The target was the Thoeris anti-defense 2-like domain-containing protein.

Target sequence: MRFGEALDDVFKYGHTMRRECWNNTLHVGYRLPDGRSEITTGYFYVKCDDVTAPYIPDALDMTAHDWVVDE

Starting minibinder, 79 residues: SKKDAHQMLLRTLRSQKRLFERLQKRKGKDDEEIKEKLEEIDELIEFLENNDSDEVSREELKEIAKIIEDKLNYYKYVQ

All structures and binding changes described here were predicted by computation, and none was observed in an experiment.

The first candidate, A5K/R11H, scored below the starting design. Both swaps lay in the binder's helix 1. K5 kept the alanine's contact with target C48 and V51 and added a salt bridge to D50, while binder R58 lost its bridge to target D49. H11 offered only a hydrogen bond to target D58, where arginine had paired with D58 and D61. A shorter, mostly neutral histidine probably suited those acids less well. The starting sequence remained the working design.

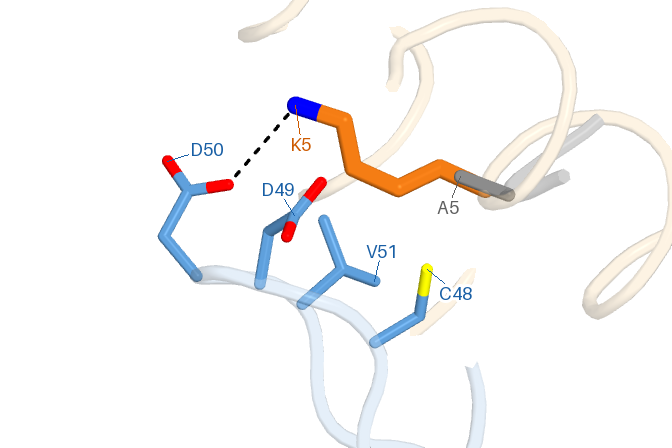
A5K is shown beside target C48, D49, D50 and V51, with the old side chain in gray, the new one in orange and target residues in blue. Only one of the repeated predictions is pictured each time, with dashes for its possible hydrogen bonds; the text follows the consensus of the predictions, so the two can differ.

L72F/K76M, in helix 3, scored above the working design. K76 had only grazed target Y43, whereas methionine lay against both I39 and Y43, plausibly a better match for those nonpolar surfaces. F72 gave up the leucine's contact with target P54, which binder N73 now touched. Binder T12 also met target A53, and R11 gained a hydrogen bond to the backbone of target I56. Neither swap was tested alone, and both were carried forward in the new working design.

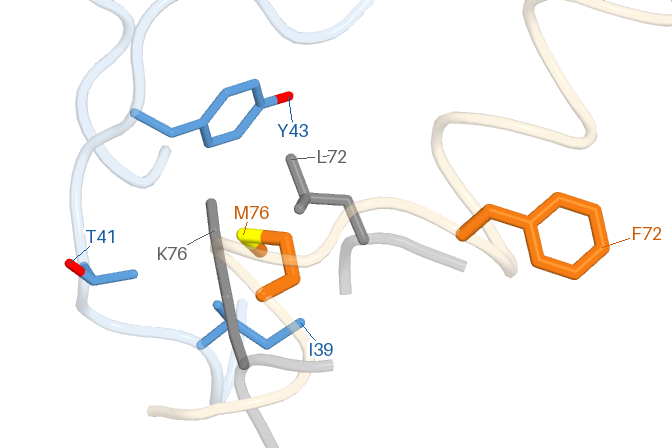
K76M and L72F are shown with target I39, T41 and Y43, the old binder overlaid on the new pose.

Y75F/Q79L was expected to hurt considerably. Without its hydroxyl, binder residue 75 still touched target Y43 and I56 but lost P54 and the hydrogen bond to the Y55 backbone. At the binder's tail, Q79 had rested on target I39 and T41 and bonded to the backbone of T40 and T41; leucine merely brushed the threonines. Removing these polar groups likely cost more than was gained from a new bond between binder T12 and the target's P54 backbone.

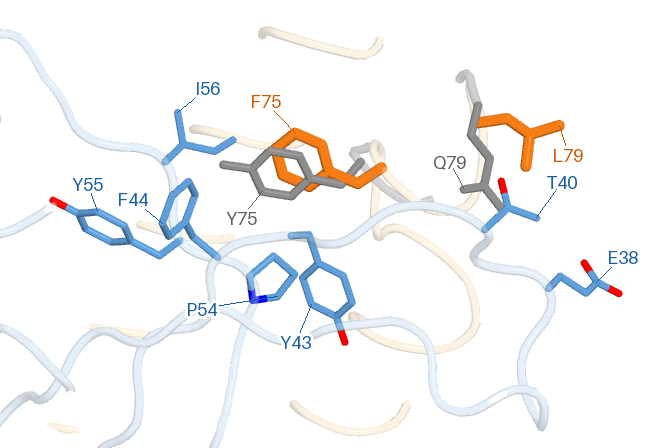
Y75F and Q79L appear with target T40, Y43, P54, Y55 and I56.

Q7D/T12Q, in helix 1, scored about level with the working design and was not kept. Position 7 made no lasting contact with the target in either form. Q12 traded threonine's contact with target A53 for V46 and Y55 and bonded to the I56 backbone, while binder R11 lost its own bond there. The gains and losses may have cancelled.

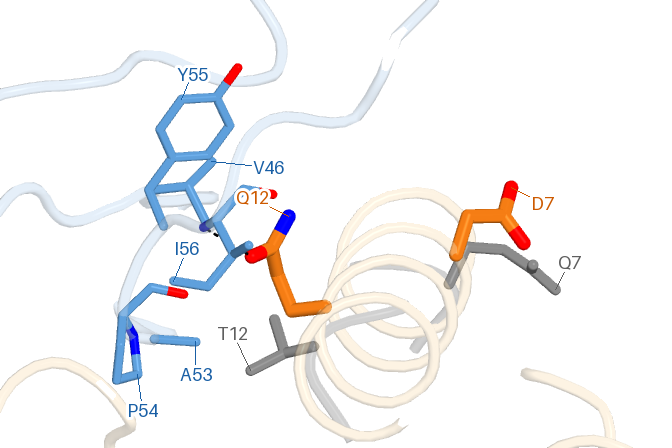
T12Q and Q7D are drawn with target V46, A53, Y55 and I56.

The next candidate, R11A/R58Y/Q79Y, scored lower than the working design. Alanine lost all of R11's links to target I56, D58 and D61. In helix 3, Y58 touched and hydrogen-bonded to target D49, replacing salt bridges to D49 and D50. Y79 kept contact with target T41 but none of glutamine's backbone bonds. Taking positive charge away from both acidic patches was a plausible cause.

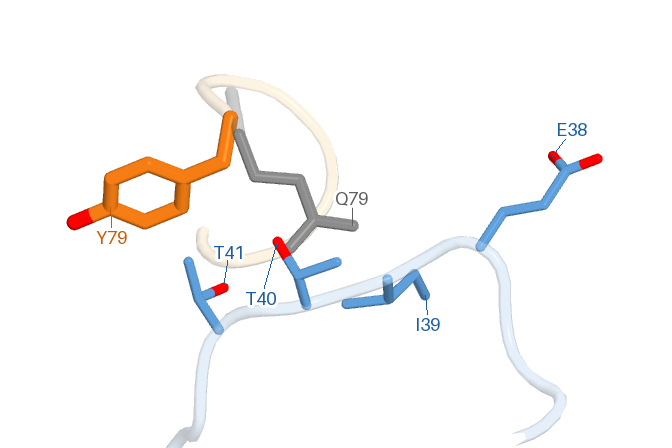
Q79Y is shown near target E38, I39, T40 and T41.

D4N/R58N/Y75M was expected to hurt. N4 sat against target T25 much as aspartate had, but N58 reduced the salt bridges with target D49 and D50 to a hydrogen bond with D50. M75 touched target T41 and Y43, abandoning P54, I56 and the Y55 backbone. The changed contacts pointed to positions 58 and 75 without separating their effects.

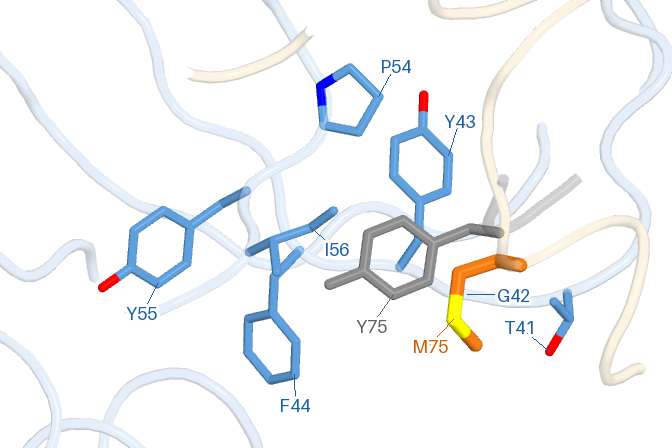
Y75M appears among target T41, Y43, P54, Y55 and I56.

With R11F/L19F/K62N, the binder scored far below the working design. Neither new phenylalanine in helix 1 settled against the target, so R11's salt bridges and L19's contact with target I56 disappeared. Binder S15 and Y75 also left I56. In helix 3, N62 made a hydrogen bond to target D50 in place of lysine's salt bridge. Lost charge pairing and poorer coverage of I56 probably both mattered.

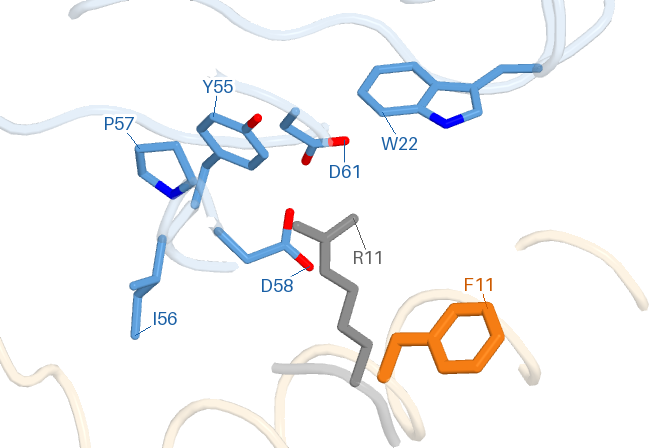
R11F is drawn with target W22, I56, D58 and D61.

A5I/L9M/Q79R scored below the working design. I5 touched the same target residues as alanine, C48 and V51, but M9 only skimmed V51 and A53, where leucine had sat firmly on V51. R79 leaned on target T40 without glutamine's backbone hydrogen bonds, and binder R11 lost its bond to target I56. The larger side chains apparently added little to offset these losses.

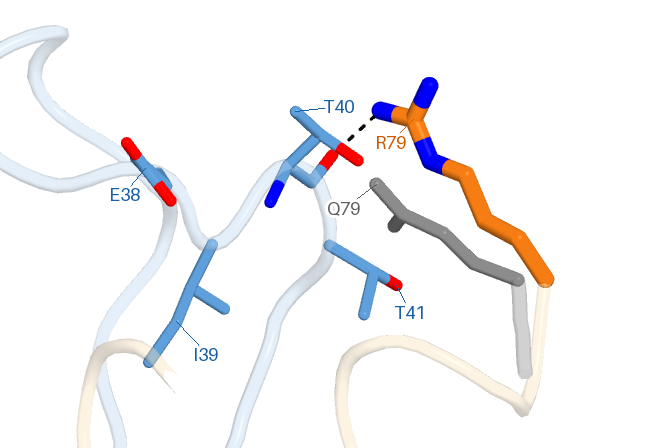
Q79R is shown alongside target E38 through T41.

K62R/A65R/M76F, all in helix 3, was expected to hurt badly. The candidate could not be placed reliably on the target, so its contacts were unknown. Previously K62 had paired with target D50, A65 had lain just within reach of V51 and T52, and M76 had covered I39 and Y43. Every swap added bulk, making crowding one possible explanation.

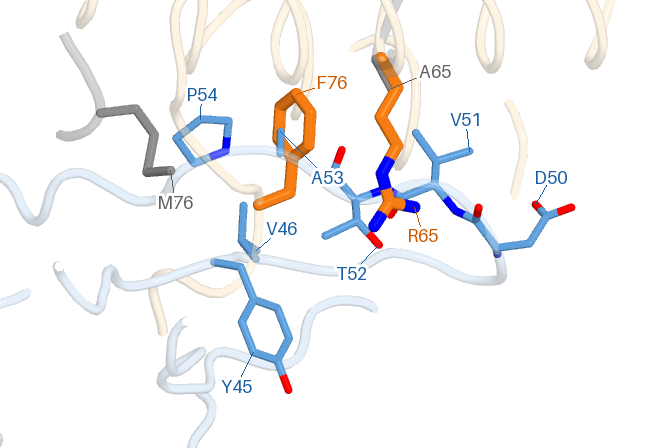
M76F and A65R are overlaid on the earlier design's pose, with target Y45, V46 and D50 through P54.

T12L/L61F/M76L scored well below the working design. L12 touched target V46 and Y55 instead of A53, F61 remained as marginal to target V51 as leucine had been, and L76 kept target I39 but exchanged Y43 for E38. Binder A5 also lost target C48 and V51, and M8 lost target K47, suggesting that the start of helix 1 was less well seated.

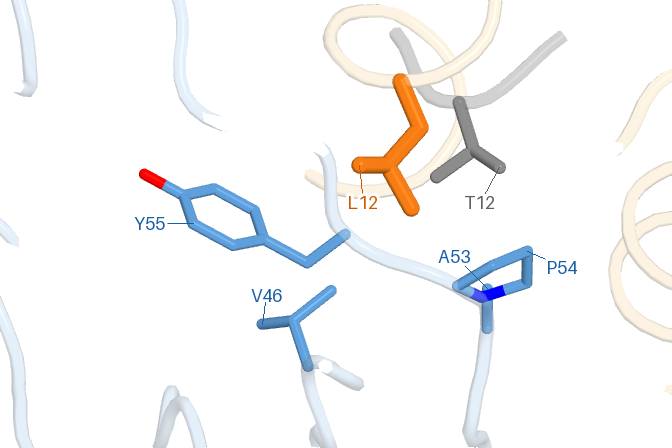
T12L appears with target V46, A53, P54 and Y55.

A5L/M8S/Q79L was expected to hurt greatly, and it yielded no trustworthy model of the complex. Binder M8 had stretched across target L26, V46, K47, C48 and V51, a largely nonpolar surface that a small, polar serine would struggle to cover. Enlarging A5 beside target C48 and V51, or removing the Q79 amide that bonded to the target backbone, could also have contributed.

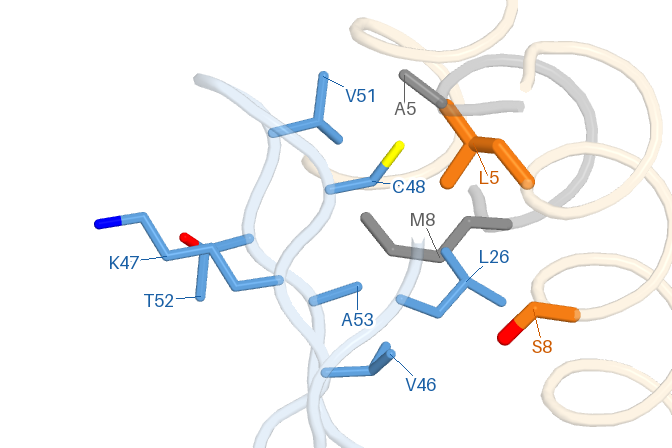
M8S and A5L are drawn with target L26, V46, K47, C48 and V51.

M8Y/K62R scored much lower than the working design. R62 preserved lysine's contact and salt bridge with target D50. Y8 kept target L26 and V46 but left K47, C48 and V51 for A53, Y55 and a hydrogen bond to the P54 backbone. Position 8 was thus the likelier cause, perhaps because a rigid ring could not follow the surface as flexible methionine had.

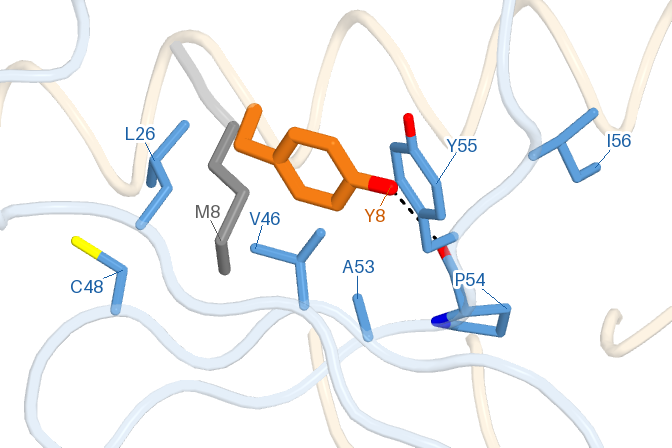
M8Y is shown among target L26, V46, C48, A53, P54 and Y55.

The helix 1 swaps M8I/L9F/L19V were expected to hurt severely. No dependable binding arrangement emerged to explain why. In the working design, M8 and L9 had shared target V51, and L19 had reached target I56. All the replacements were hydrophobic too, which suggested that length and shape mattered along this face.

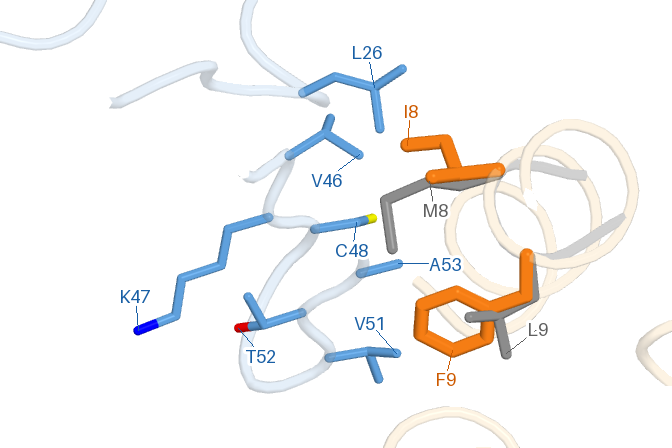
M8I and L9F are superimposed on the earlier design's pose, near target L26, V46, C48 and V51.

L9K/S15E scored far below the working design, and its position on the target was uncertain. L9 had contacted target V51, and S15 target I56. Each swap put a charge opposite a nonpolar side chain, where shedding its surrounding water would probably have been costly.

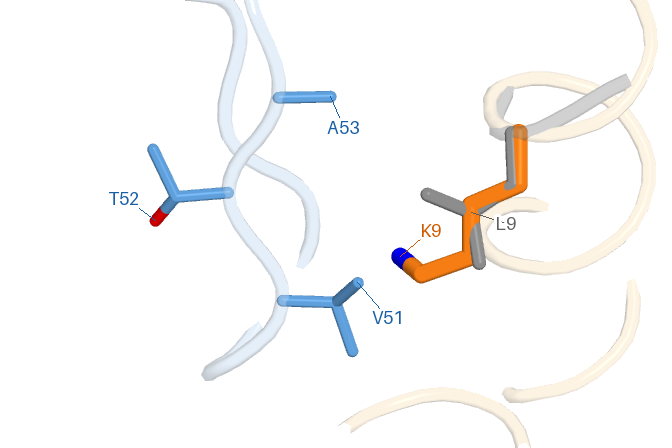
L9K is placed on the earlier design's pose beside target V51, T52 and A53.

For D4S/L9Y/L19T, the prediction was that the swaps would hurt a great deal. The complex was too uncertain to reveal new contacts. Tyrosine may have been too large for L9's place against target V51, while the shorter residues at 4 and 19 may have fallen short of target T25 and I56.

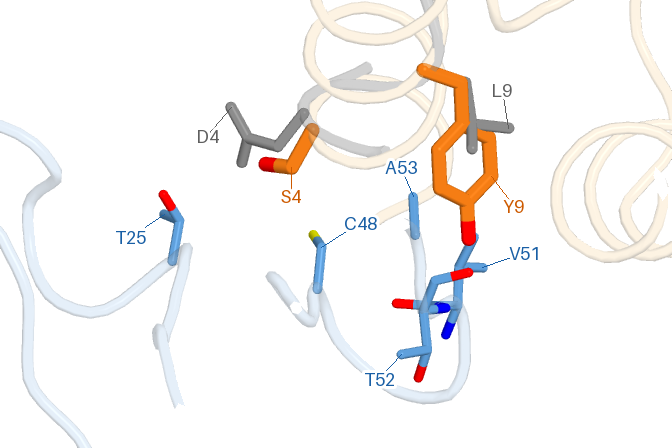
D4S and L9Y are laid over the earlier design's pose, with target T25, C48, V51 and A53.

T12I/Y75S/Q79L scored below the working design. I12 kept target A53 and added V46. S75, however, retained only Y43 of tyrosine's target partners, and L79 had no stable hold on the target. Binder R11 and L19 also lost their links to target I56. Weaker anchoring of the binder's C-terminal end seemed the likeliest reason.

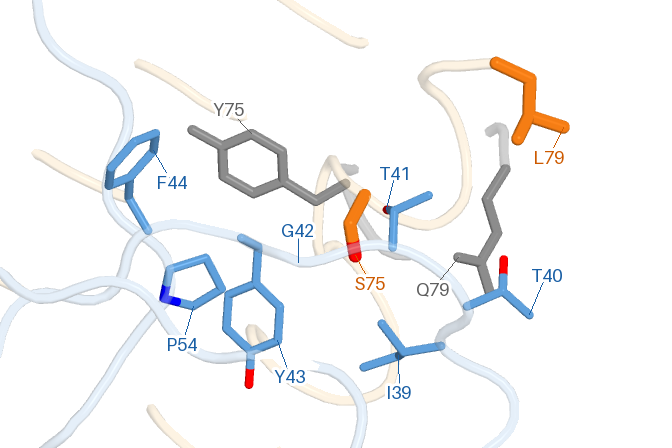
Y75S and Q79L appear with target I39, T40, T41, Y43 and P54.

D4Q/A5F/Q16Y was expected to hurt substantially. Q4 extended beyond target T25 to W22 and L26, hydrogen-bonding to T25 and the C21 backbone. F5 added target L26 to C48 and V51, and Y16 turned a slight contact with target I56 into a fuller one. Yet the binder shifted: M8 left target K47 and C48 for W22 and Y55, and the S1 backbone bonded to target T25 instead of D49. The new contacts may have come at the price of a better seat for helix 1.

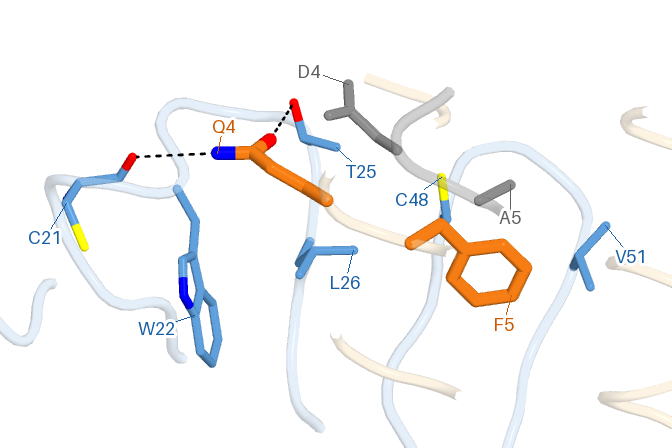
D4Q and A5F are drawn with target C21, W22, T25, L26, C48 and V51.

N73S/M76Y, in helix 3, scored far lower than the working design. Serine lost asparagine's contact with target P54, and tyrosine kept target I39 but not Y43. Neighboring binder Y75 let go of target P54 and the Y55 backbone, and R11 lost its bond to target I56, so the disturbance appeared to spread beyond the swapped residues.

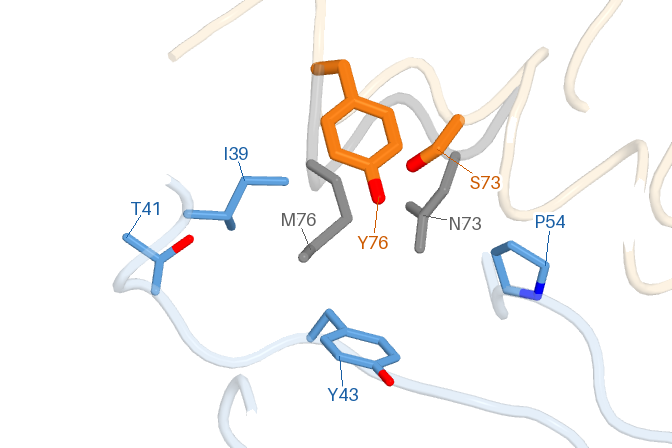
M76Y and N73S are shown with target I39, T41, Y43 and P54.

S15N/K37H/E69Q was expected to help, and it became the working design. N15 kept serine's contact with target I56 and added a hydrogen bond to its backbone. In helix 3, Q69 rested on target P54, whereas glutamate had bonded to Y43. Position 37, in helix 2, had no consistent target partner before or after. Binder Q16 closed onto target I56 and F72 onto P54 and I56, although R11 lost its I56 bond, T12 left target A53 and N73 left P54. A closer fit around P54 and I56 may have explained the gain, but no swap was isolated.

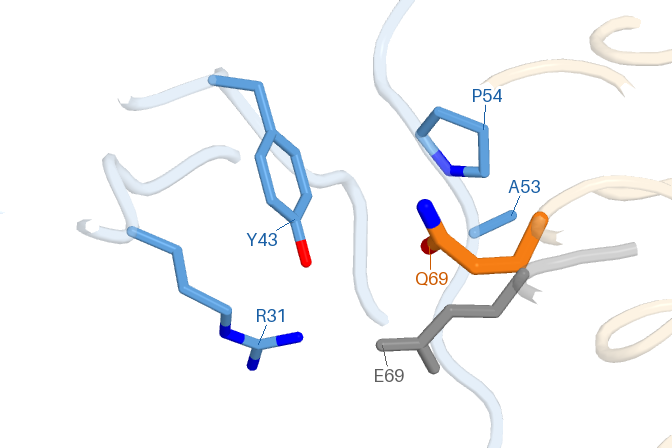
E69Q appears with target R31, Y43, A53 and P54.

That candidate was the best overall. It carried S15N/K37H/E69Q/L72F/K76M, scored far above the starting design and had a confidently predicted interface.

Final sequence: SKKDAHQMLLRTLRNQKRLFERLQKRKGKDDEEIKEHLEEIDELIEFLENNDSDEVSREELKEIAKIIQDKFNYYMYVQ

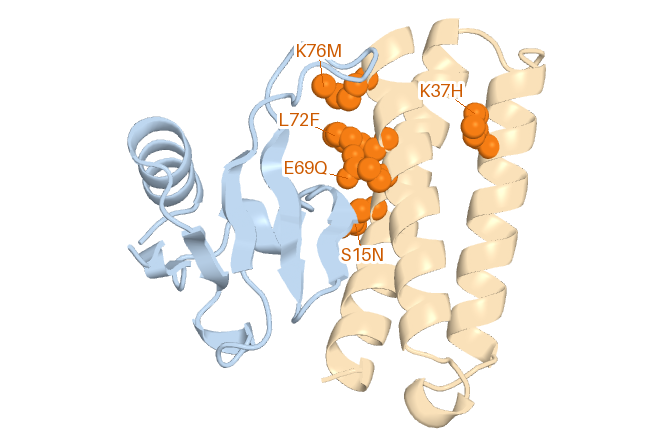
The whole final complex is shown with the target in pale blue, the binder in pale orange and side chains that differ from the start as orange spheres.

Taken together, the predictions favored a closely fitted hydrophobic face on helix 1: small A5, flexible M8 and aliphatic L9 against the target patch formed by L26, V46, C48 and V51. They also favored positive charges opposite the target's acids, with binder R11 facing D58 and D61, and R58 and K62 facing D50. Around target P54 and I56, the preferred binder combined nonpolar L19, I68 and F72 with the neutral amides N15, Q16 and Q69, of which N15 bonded to the target backbone. Comparisons with the preceding working design supported keeping Y75 and Q79 for their hydrogen bonds to the target backbone, and M76 for its reach across target I39 and Y43.

The predictions disfavored candidates that enlarged position 5, reshaped 8, 9, 19 or 76, put charges against target V51 and I56, neutralized the basic residues, or replaced Y75 or Q79. Because swaps always came in groups, these preferences at single positions remained inferences. Extra contacts were not enough when they displaced helix 1 from its hydrophobic patch.